The edge of a β-sheet poses a mixed chemical problem for a binder: its backbone offers hydrogen bonds in a fixed geometry, while the side chains around it range from flat aromatic rings to flexible charges. A DUF4406 domain-containing protein presents such a site, flanked by helices and loops, and the binder here is a 125-residue nanobody. No binding was measured; every structure and outcome described comes from computational prediction.

Target sequence: MKIYLSGPISGIENYKENFAAAEREAREKLSDWEPEIFNPANIILPKDATHEDYMKICMQKLADCDTIYMLNGWQESRGACREYGYALGRQMAIFHQPKPEKDKTFAERVMDKLKRIYEEDSK

Starting nanobody: QVQLVESGGGSVQAGGSLRLSCAASGTTSNIYSMGWFRQAPGKEREGVAALNVEFGKTYYADSVKGRFTVSLDNAKNTVYLQMNSLKPEDTALYYCAAGNFYGPGMLVASLYDYWGQGTQVTVSA

A model of the two together, with the target as the first chain:
């Protein structure tokens, strides 16, 4: 099993940590398959390299993989969307990183307080 | 967390039909695949039928092709297994499962994260 990690990099301060966490998750989940994982966050390019040079290397590596692991937020990344479309067209195995528990919004927190006040007043 | 509850199991004569249901609840946004697995006494758990939740593509074991149909009701978060032309060999405990993947391996039990308690199907000769 050759796994390609796909997710947002451009404009993300902690992208290397995100990809490292995803690599650990995929390795643990799929350990019985002895996975070989390609992490694009670890690519080292010449200082003159363009974004397109980076994407070409990633697409070559993706072509050698049979599995793609989609990081959270991939829908907002043009590069990850391109990789996802490639994986769909090749009928690769596609895994999705589990979504974290969503924090409550301000509106939801306010509603929770009003419900508690109402319940207390009803006693 | 995802909870899966199967129903619709029972006893039927060979040639009969049954419809299994599996209702999913909880954090269903993490579900990308749903499938049916079965285990007869003394046998390994085997994949029966599965589908991709996003695109609706279906997968069947060769032993059930043409007889079983898996389908999804998105409004109810419920997957169904319509079992027609039942045989005594179909007798087993049937499990519903859900996972965060699709593609090759849709009938591989070890790739699924969430499991129901199972429902018994018994087919008499």
């Amino acid at each position: 099993m050759k796994i390609y990690l796909s997710g947002p990099i451009s404009g993300i301060e902690n992208y290397k940590e995100n990809f490292a966490a995803a690599e650990r998750e995929a390795r643990e989940k799929l350990s019985d398959w002895e996975p070989e994982i390609f992490n694009p966050a670890n690519i080292i390019l010449p200082k003159d390299a363009t974004h397109e040079d980076y994407m070409k290397i990633c697409m070559q590596k993706l072509a050698d993989c049979d599995t793609i692991y989609m990081l959270n937020g991939w829908q907002e990344s043009r590069g990850a969307c391109r990789e996802y479309g490639y994986a769909l067209g090749r009928q690769m195995a596609i895994f999705h990183q589990p979504k974290p528990e969503k924090d409550k919004t301000f509106a939801e927190r306010v509603m929770d307080k009003l419900k508690r006040i109402y319940e207390e007043d009803s006693k | 967390q995802v909870q899966l509850v199967e129903s619709g199991g029972g006893s039927v004569q060979a040639g009969g039909s049954l419809r299994l249901s599996c209702a999913a609840s909880g954090t269903t946004s993490n579900i990308y695949s749903m499938g049916w697995f079965r285990q007869a006494p003394g046998k390994e758990r085997e994949g029966v039928a599965a589908l991709n939740v996003e695109f609706g593509k279906t997968y069947y074991a060769d032993s059930v092709k043409g007889r079983f149909t898996v389908s999804l009701d998105n409004a109810k978060n419920t997957v169904y297994l319509q079992m027609n032309s039942l045989k005594p060999e179909d007798t087993a405990l049937y499990y519903c499962a859900a996972g965060n993947f699709y593609g090759p391996g849709m009938l591989v039990a070890s790739l699924y994260d969430y499991w129901g308690q199972g429902t018994q199907v018994t087919v008499s000769a």

Residues are numbered sequentially along each chain, not by an antibody scheme. In the starting model, the nanobody's CDR3 pairs with the target strand at I94 and H96 and reaches the helical residues K29, W33, Y84 and L88. CDR1 lies against target H96, P98 and K99, and CDR2 meets target Y84 and L88. All mutations are in the nanobody, and each design is compared with the best one so far, called the parent sequence.

## Design 1: Y32V

Y32, in CDR1, packs against target H96. Replacing it with valine is predicted to be severely damaging, and no reliable binding pose emerges. A short, branched side chain probably cannot cover the histidine as the tyrosine ring does.

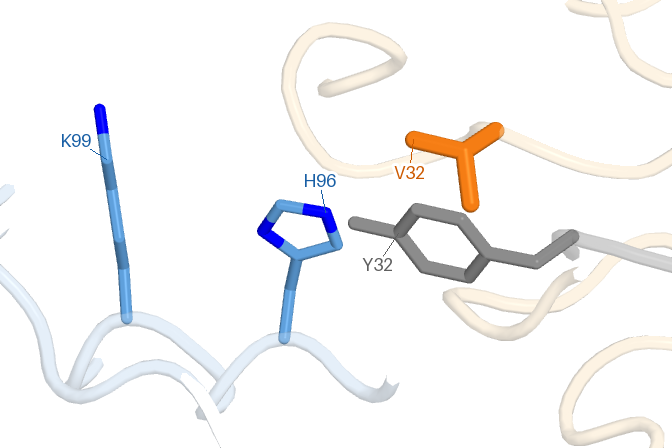
Y32V beside target H96 and K99, with the old side chain in gray, the new one in orange and target residues in blue. Throughout, dashed lines are the polar contacts of just the one model drawn; the description keeps to bonds found in a majority of the models.

## Design 2: N100Y

N100, in CDR3, hydrogen-bonds to target K29 and to the backbone of target H96, the latter partly through its own backbone. N100Y is computed to be highly unfavorable. The complex cannot be modelled with confidence, perhaps because a bulky ring neither fits here nor reproduces the bonding of a compact amide.

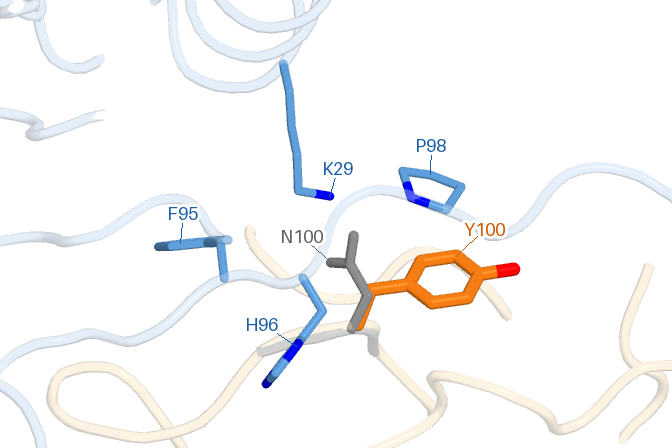
N100Y overlaid on the parent pose, near target K29, F95, H96 and P98.

## Design 3: N52D

N52, in CDR2, has no stable contact with the target. N52D is predicted to be advantageous and enters the parent sequence. The aspartate makes no stable contact either, but nanobody Y102 now packs against and hydrogen-bonds to target H96, while nanobody E54 loses its hydrogen bond to target Y84. The benefit seems indirect, possibly a small shift in how the loops sit.

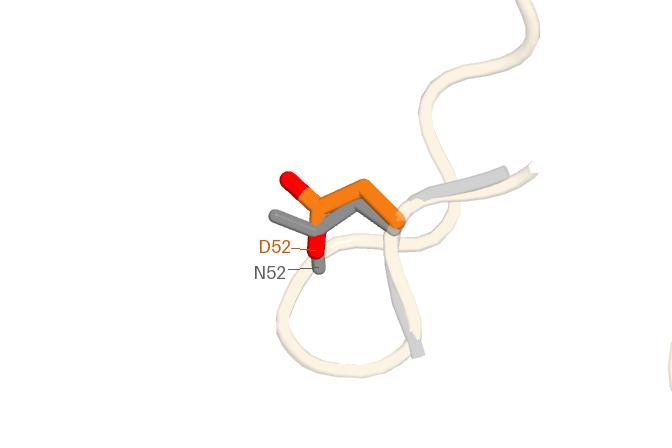
N52D, with the parent overlaid on the new pose and no target residue close enough to be drawn.

## Design 4: S33A/V53T/Y102E

Neither S33 in CDR1 nor V53 in CDR2 holds a steady contact. Y102, in CDR3, hydrogen-bonds to target Y84 and H96, pairs with the backbone of I94, and packs against I94 and H96. Together, the mutations are computed to be strongly unfavorable.

E102 nevertheless keeps those interactions and also packs against Y84, while A33 and T53 stay clear of the target. The contacts do not explain the result. Partly burying a carboxylate could be costly, but so could altering the residues that support the loops.

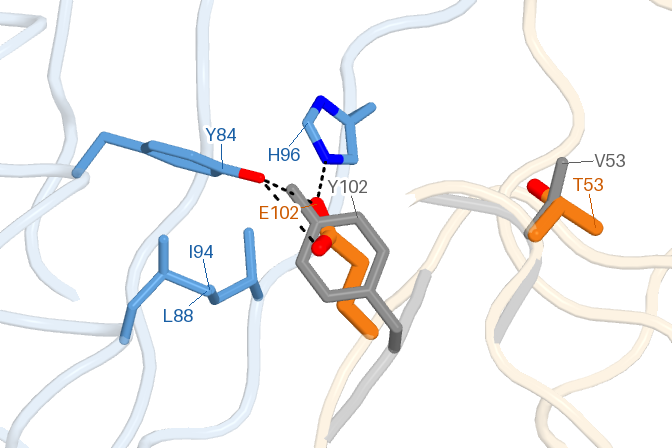
Y102E and V53T with target Y84, L88, I94 and H96, the parent overlaid on the new pose.

## Design 5: S29P/Y32F/S110T

In CDR1, S29 makes no lasting contact and Y32 rests on target H96; in CDR3, S110 only grazes target W33. The combination is predicted to be very damaging and leaves the binding mode uncertain. Proline may distort CDR1, or the tyrosine hydroxyl may matter, but the three effects cannot be separated.

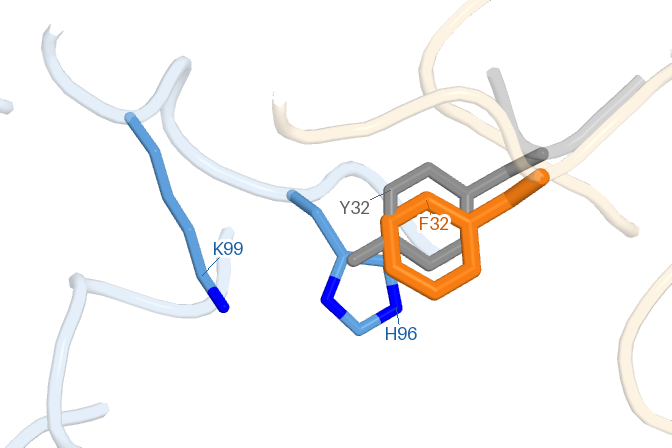
Y32F next to target H96 and K99.

## Design 6: S29Q/K57R/V108T

S29 in CDR1 and K57 in CDR2 lack steady contacts, whereas V108 in CDR3 packs against target W33. This set is computed to be favorable, and all three mutations are carried forward.

Q29 brushes target K99 and P100, R57 remains off the interface, and T108 still packs against W33. Threonine keeps the branched shape of valine while adding a hydroxyl, which may suit a partly exposed position. The contacts change little, however, and no single mutation can be credited.

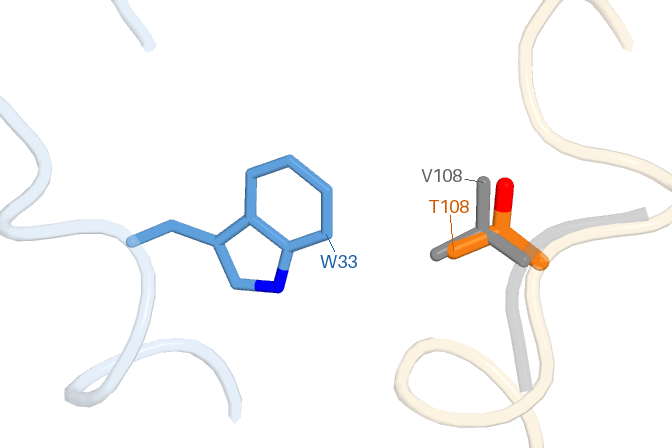
V108T against target W33.

## Design 7: P104R

P104, in CDR3, sits against target A93. Arginine here is predicted to be tolerated, with no clear gain, so the parent sequence keeps proline. R104 preserves the A93 contact and adds a backbone hydrogen bond with target M92. Unlike proline, arginine has a backbone NH to donate, but any benefit may be offset by a more flexible loop.

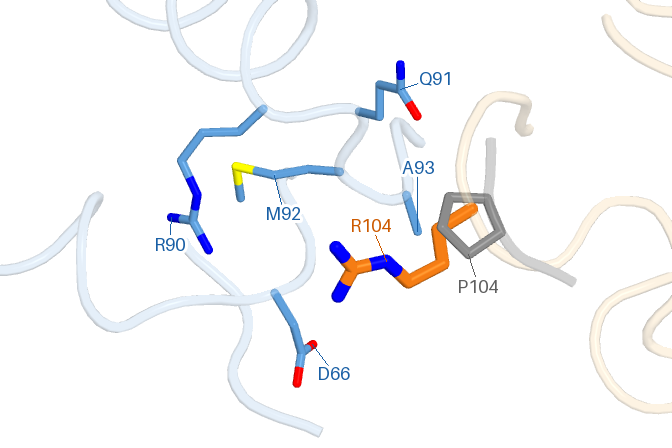
P104R among target D66, R90, Q91, M92 and A93.

## Design 8: F101P

F101 packs against target F95 and lies between the two CDR3 residues that pair with the target strand. F101P is computed to be severely unfavorable, with no trustworthy pose. Proline removes the aromatic ring and constrains the backbone, and either change could upset the pairing on both sides.

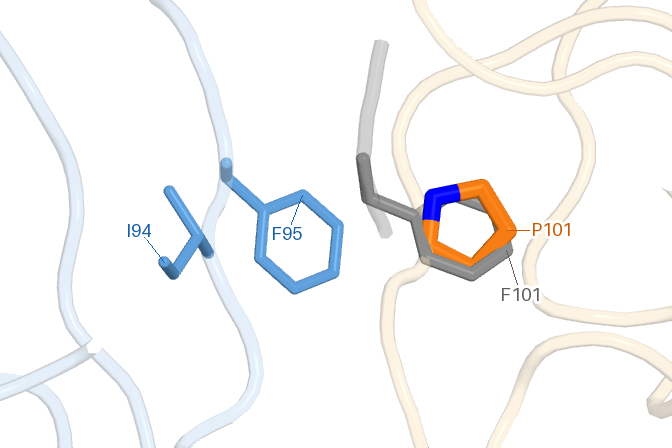
F101P overlaid on the parent pose, beside target I94 and F95.

## Design 9: F101L

Leucine offers a different hydrophobic side chain in place of the F101 ring that meets target F95. The mutation is predicted to be highly damaging, even though L101 still packs against F95. Hydrophobicity alone therefore seems insufficient; the broad, flat face of phenylalanine probably fits better.

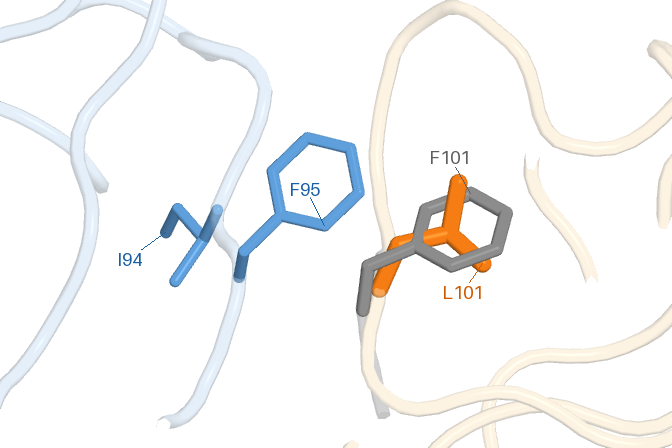
F101L with target I94 and F95, the parent overlaid on the new pose.

## Design 10: T27R/N30M/Y32N

All three mutations fall in CDR1. T27 packs against target E101, N30 packs against P98 and hydrogen-bonds to the backbone of K99, and Y32 covers H96. Changing them together is computed to be strongly unfavorable, and the nanobody finds no well-defined placement. Methionine cannot replace the amide's hydrogen bonding and asparagine lacks a ring, so several anchors are probably lost at once.

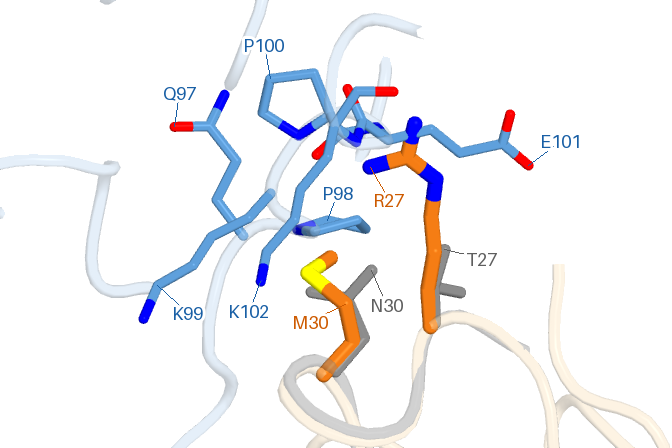
N30M and T27R overlaid on the parent pose, along target residues Q97 to K102.

## Design 11: E54K/Y102F/S110D

E54, in CDR2, is only in marginal contact with target Y84, as is S110 with target W33. Y102 bridges target Y84, I94 and H96. The triple mutation is predicted to be very damaging.

F102 keeps the backbone pairing and packs against target L88, I94 and H96, but its side chain no longer hydrogen-bonds to Y84 or H96. K54 has no steady contact, D110 packs against W33, and nanobody N100 loses its bond to target K29 while gaining one to H96. The missing hydroxyl is a plausible cause, although the two charge changes may also contribute.

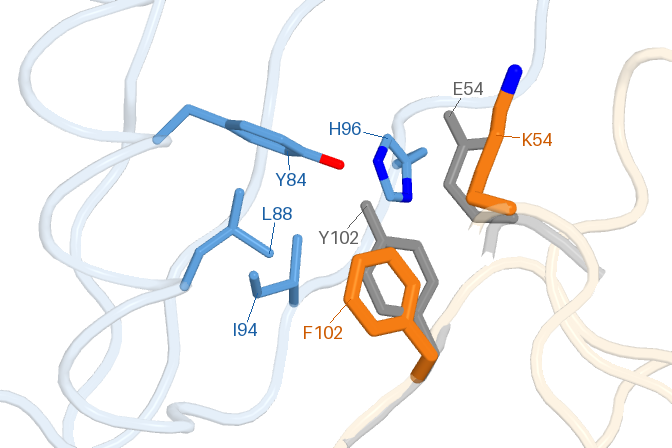
Y102F and E54K near target Y84, L88, I94 and H96.

## Design 12: D113W

D113, near the end of CDR3, forms a salt bridge with target K29. D113W is computed to be favorable and joins the parent sequence.

W113 packs against target E25, K29, Y69, F95 and P98, and nanobody L111 regains the contact with F95 that it had in the starting model. The salt bridge disappears, as does the hydrogen bond from nanobody N100 to K29. Exposed ion pairs often contribute little because water competes for both partners. The indole probably gains more by covering the target's rings and the aliphatic stems of its glutamate and lysine.

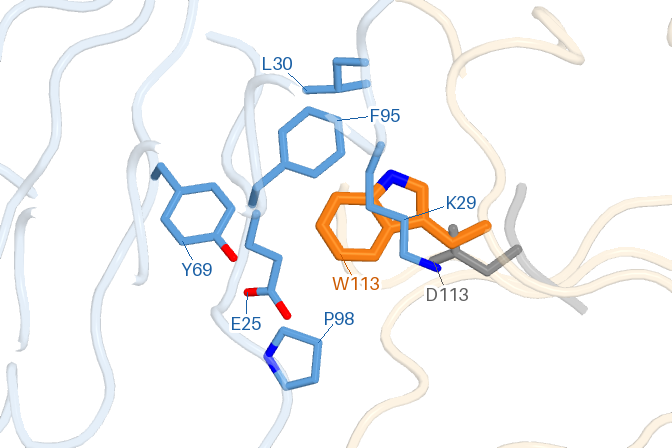
D113W surrounded by target E25, K29, L30, Y69, F95 and P98.

## Design 13: Y102G

Y102G removes the side chain that hydrogen-bonds to target Y84 and H96 and packs against I94 and H96. It is predicted to be damaging, though less so than the earlier combinations involving this position. G102 retains only the backbone bond with I94. Strand pairing thus survives in the model, and the cost probably reflects lost side-chain contacts and added flexibility.

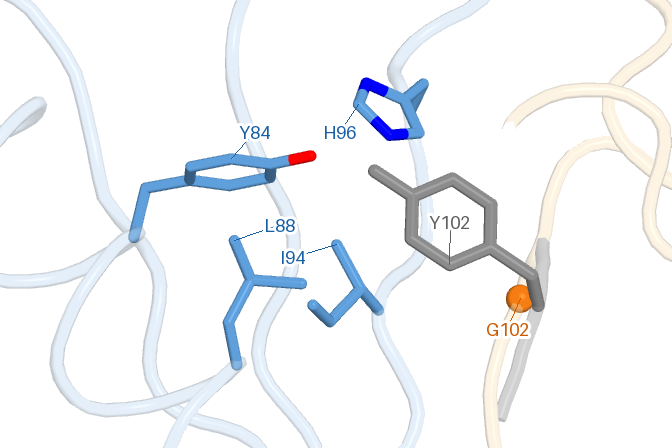
Y102G with target Y84, L88, I94 and H96.

## Design 14: F101L

The F101 contact with target F95 is tested again with leucine, now in a parent sequence containing W113. Once more, the mutation is computed to be highly unfavorable. L101 still touches F95, while nanobody W113 loses its contact with target E25. The added tryptophan does not appear to compensate for the missing phenyl ring.

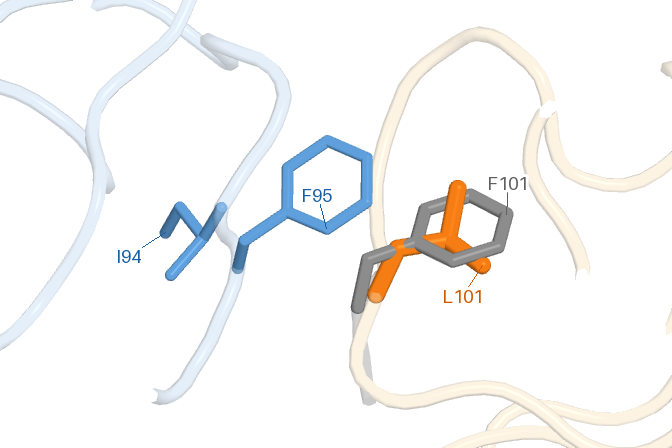
F101L beside target I94 and F95.

## Design 15: Q29F

Nanobody Q29, in CDR1, lightly touches target K99. Q29F is predicted to be tolerated but essentially neutral, and it is not retained. F29 packs against target K99, E101 and K102, while nanobody T27 gives up its contact with E101. The ring may simply trade one contact for others on a charged, probably mobile loop that offers little hydrophobic burial.

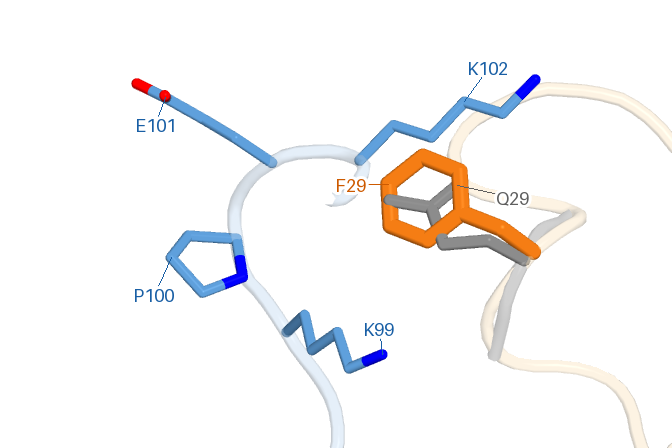
Q29F alongside target K99, P100, E101 and K102.

## Design 16: N30D/F101Y/S110D

N30 contacts target P98 and the backbone of K99, F101 packs against target F95, and S110 by now hydrogen-bonds to target W33. This combination is computed to be severely unfavorable and yields no dependable pose. Each mutation is a possible cause: D30 cannot donate a side-chain hydrogen bond, Y101 brings a hydroxyl to a hydrophobic contact, and D110 places a negative charge near target D32.

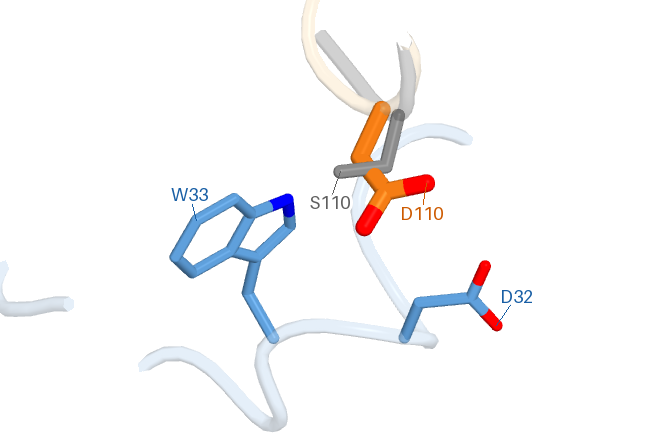
S110D overlaid on the parent pose, near target D32 and W33.

## Design 17: Y102W

Y102W enlarges the ring that links target Y84, I94 and H96. The mutation is predicted to be damaging. W102 keeps the backbone pairing and a hydrogen bond to H96, and packs against target L88 and I94. It loses the bond to Y84 and the packing against H96, and nanobody F55 no longer touches L88. Tyrosine's size and hydroxyl position seem better matched to this space.

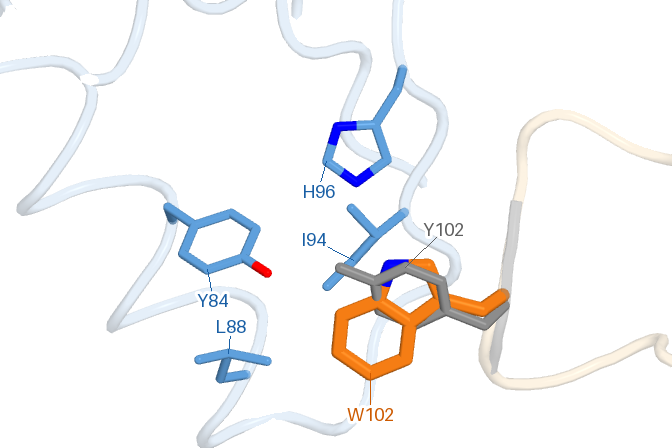
Y102W with target Y84, L88, I94 and H96, the parent overlaid on the new pose.

## Design 18: N30V/Y32T/Y102V

N30 holds target P98 and K99, Y32 lies on H96, and Y102 spans Y84, I94 and H96. Substituting small, branched residues at all three is computed to be strongly unfavorable, and no credible complex is obtained. The loss of both tyrosine rings around H96 is a likely factor, although the individual contributions are unresolved.

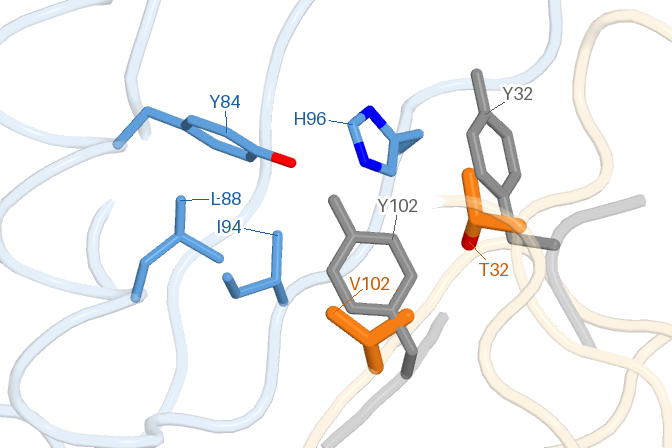
Y102V and Y32T near target Y84, L88, I94 and H96.

## The resulting interface

The best sequence is design 12, which carries S29Q/N52D/K57R/V108T/D113W. It is predicted to be far more favorable than the starting nanobody, and its interface is modelled with confidence.

Final nanobody: QVQLVESGGGSVQAGGSLRLSCAASGTTQNIYSMGWFRQAPGKEREGVAALDVEFGRTYYADSVKGRFTVSLDNAKNTVYLQMNSLKPEDTALYYCAAGNFYGPGMLTASLYWYWGQGTQVTVSA

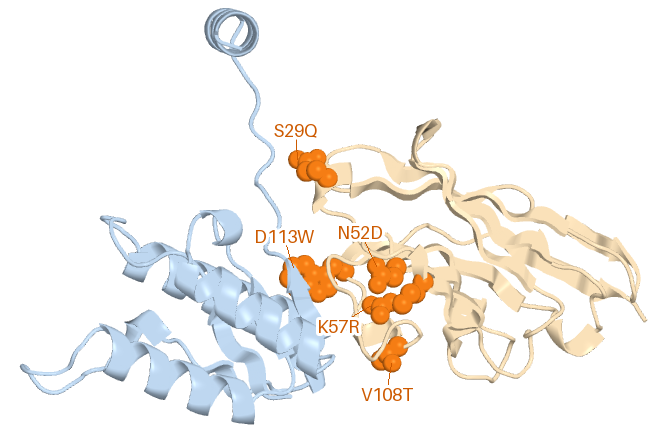
The whole final complex, with the target in pale blue, the nanobody in pale orange and the side chains that differ from the start as orange spheres.

The predictions favor a CDR3 that pairs with the target backbone at I94 and H96 and presents well-matched side chains along it. These are a compact amide at nanobody position 100, phenylalanine at 101 against target F95, and tyrosine at 102 to hydrogen-bond with target Y84 and H96. At 113 they favor a large aromatic residue over the salt bridge, covering the target patch between K29, Y69, F95 and P98.

Around this core, the models favor tyrosine at nanobody position 32 against target H96. The best design also keeps N30 bonded to the backbone of target K99, F55 against target L88, and T108, S110 and L111 around target W33, although none of these is tested alone. Aspartate at 52 appears to help indirectly, and positions 29 and 104 accept the larger residues tried there without benefit.

The changes to avoid, by these predictions, are bulk at 100, leucine or proline at 101, valine at 32, and either stripping or enlarging the ring at 102. Additional contacts alone do not ensure a predicted gain: an aromatic ring helps on the partly hydrophobic patch beside target F95, but makes no clear difference on the charged loop beyond it.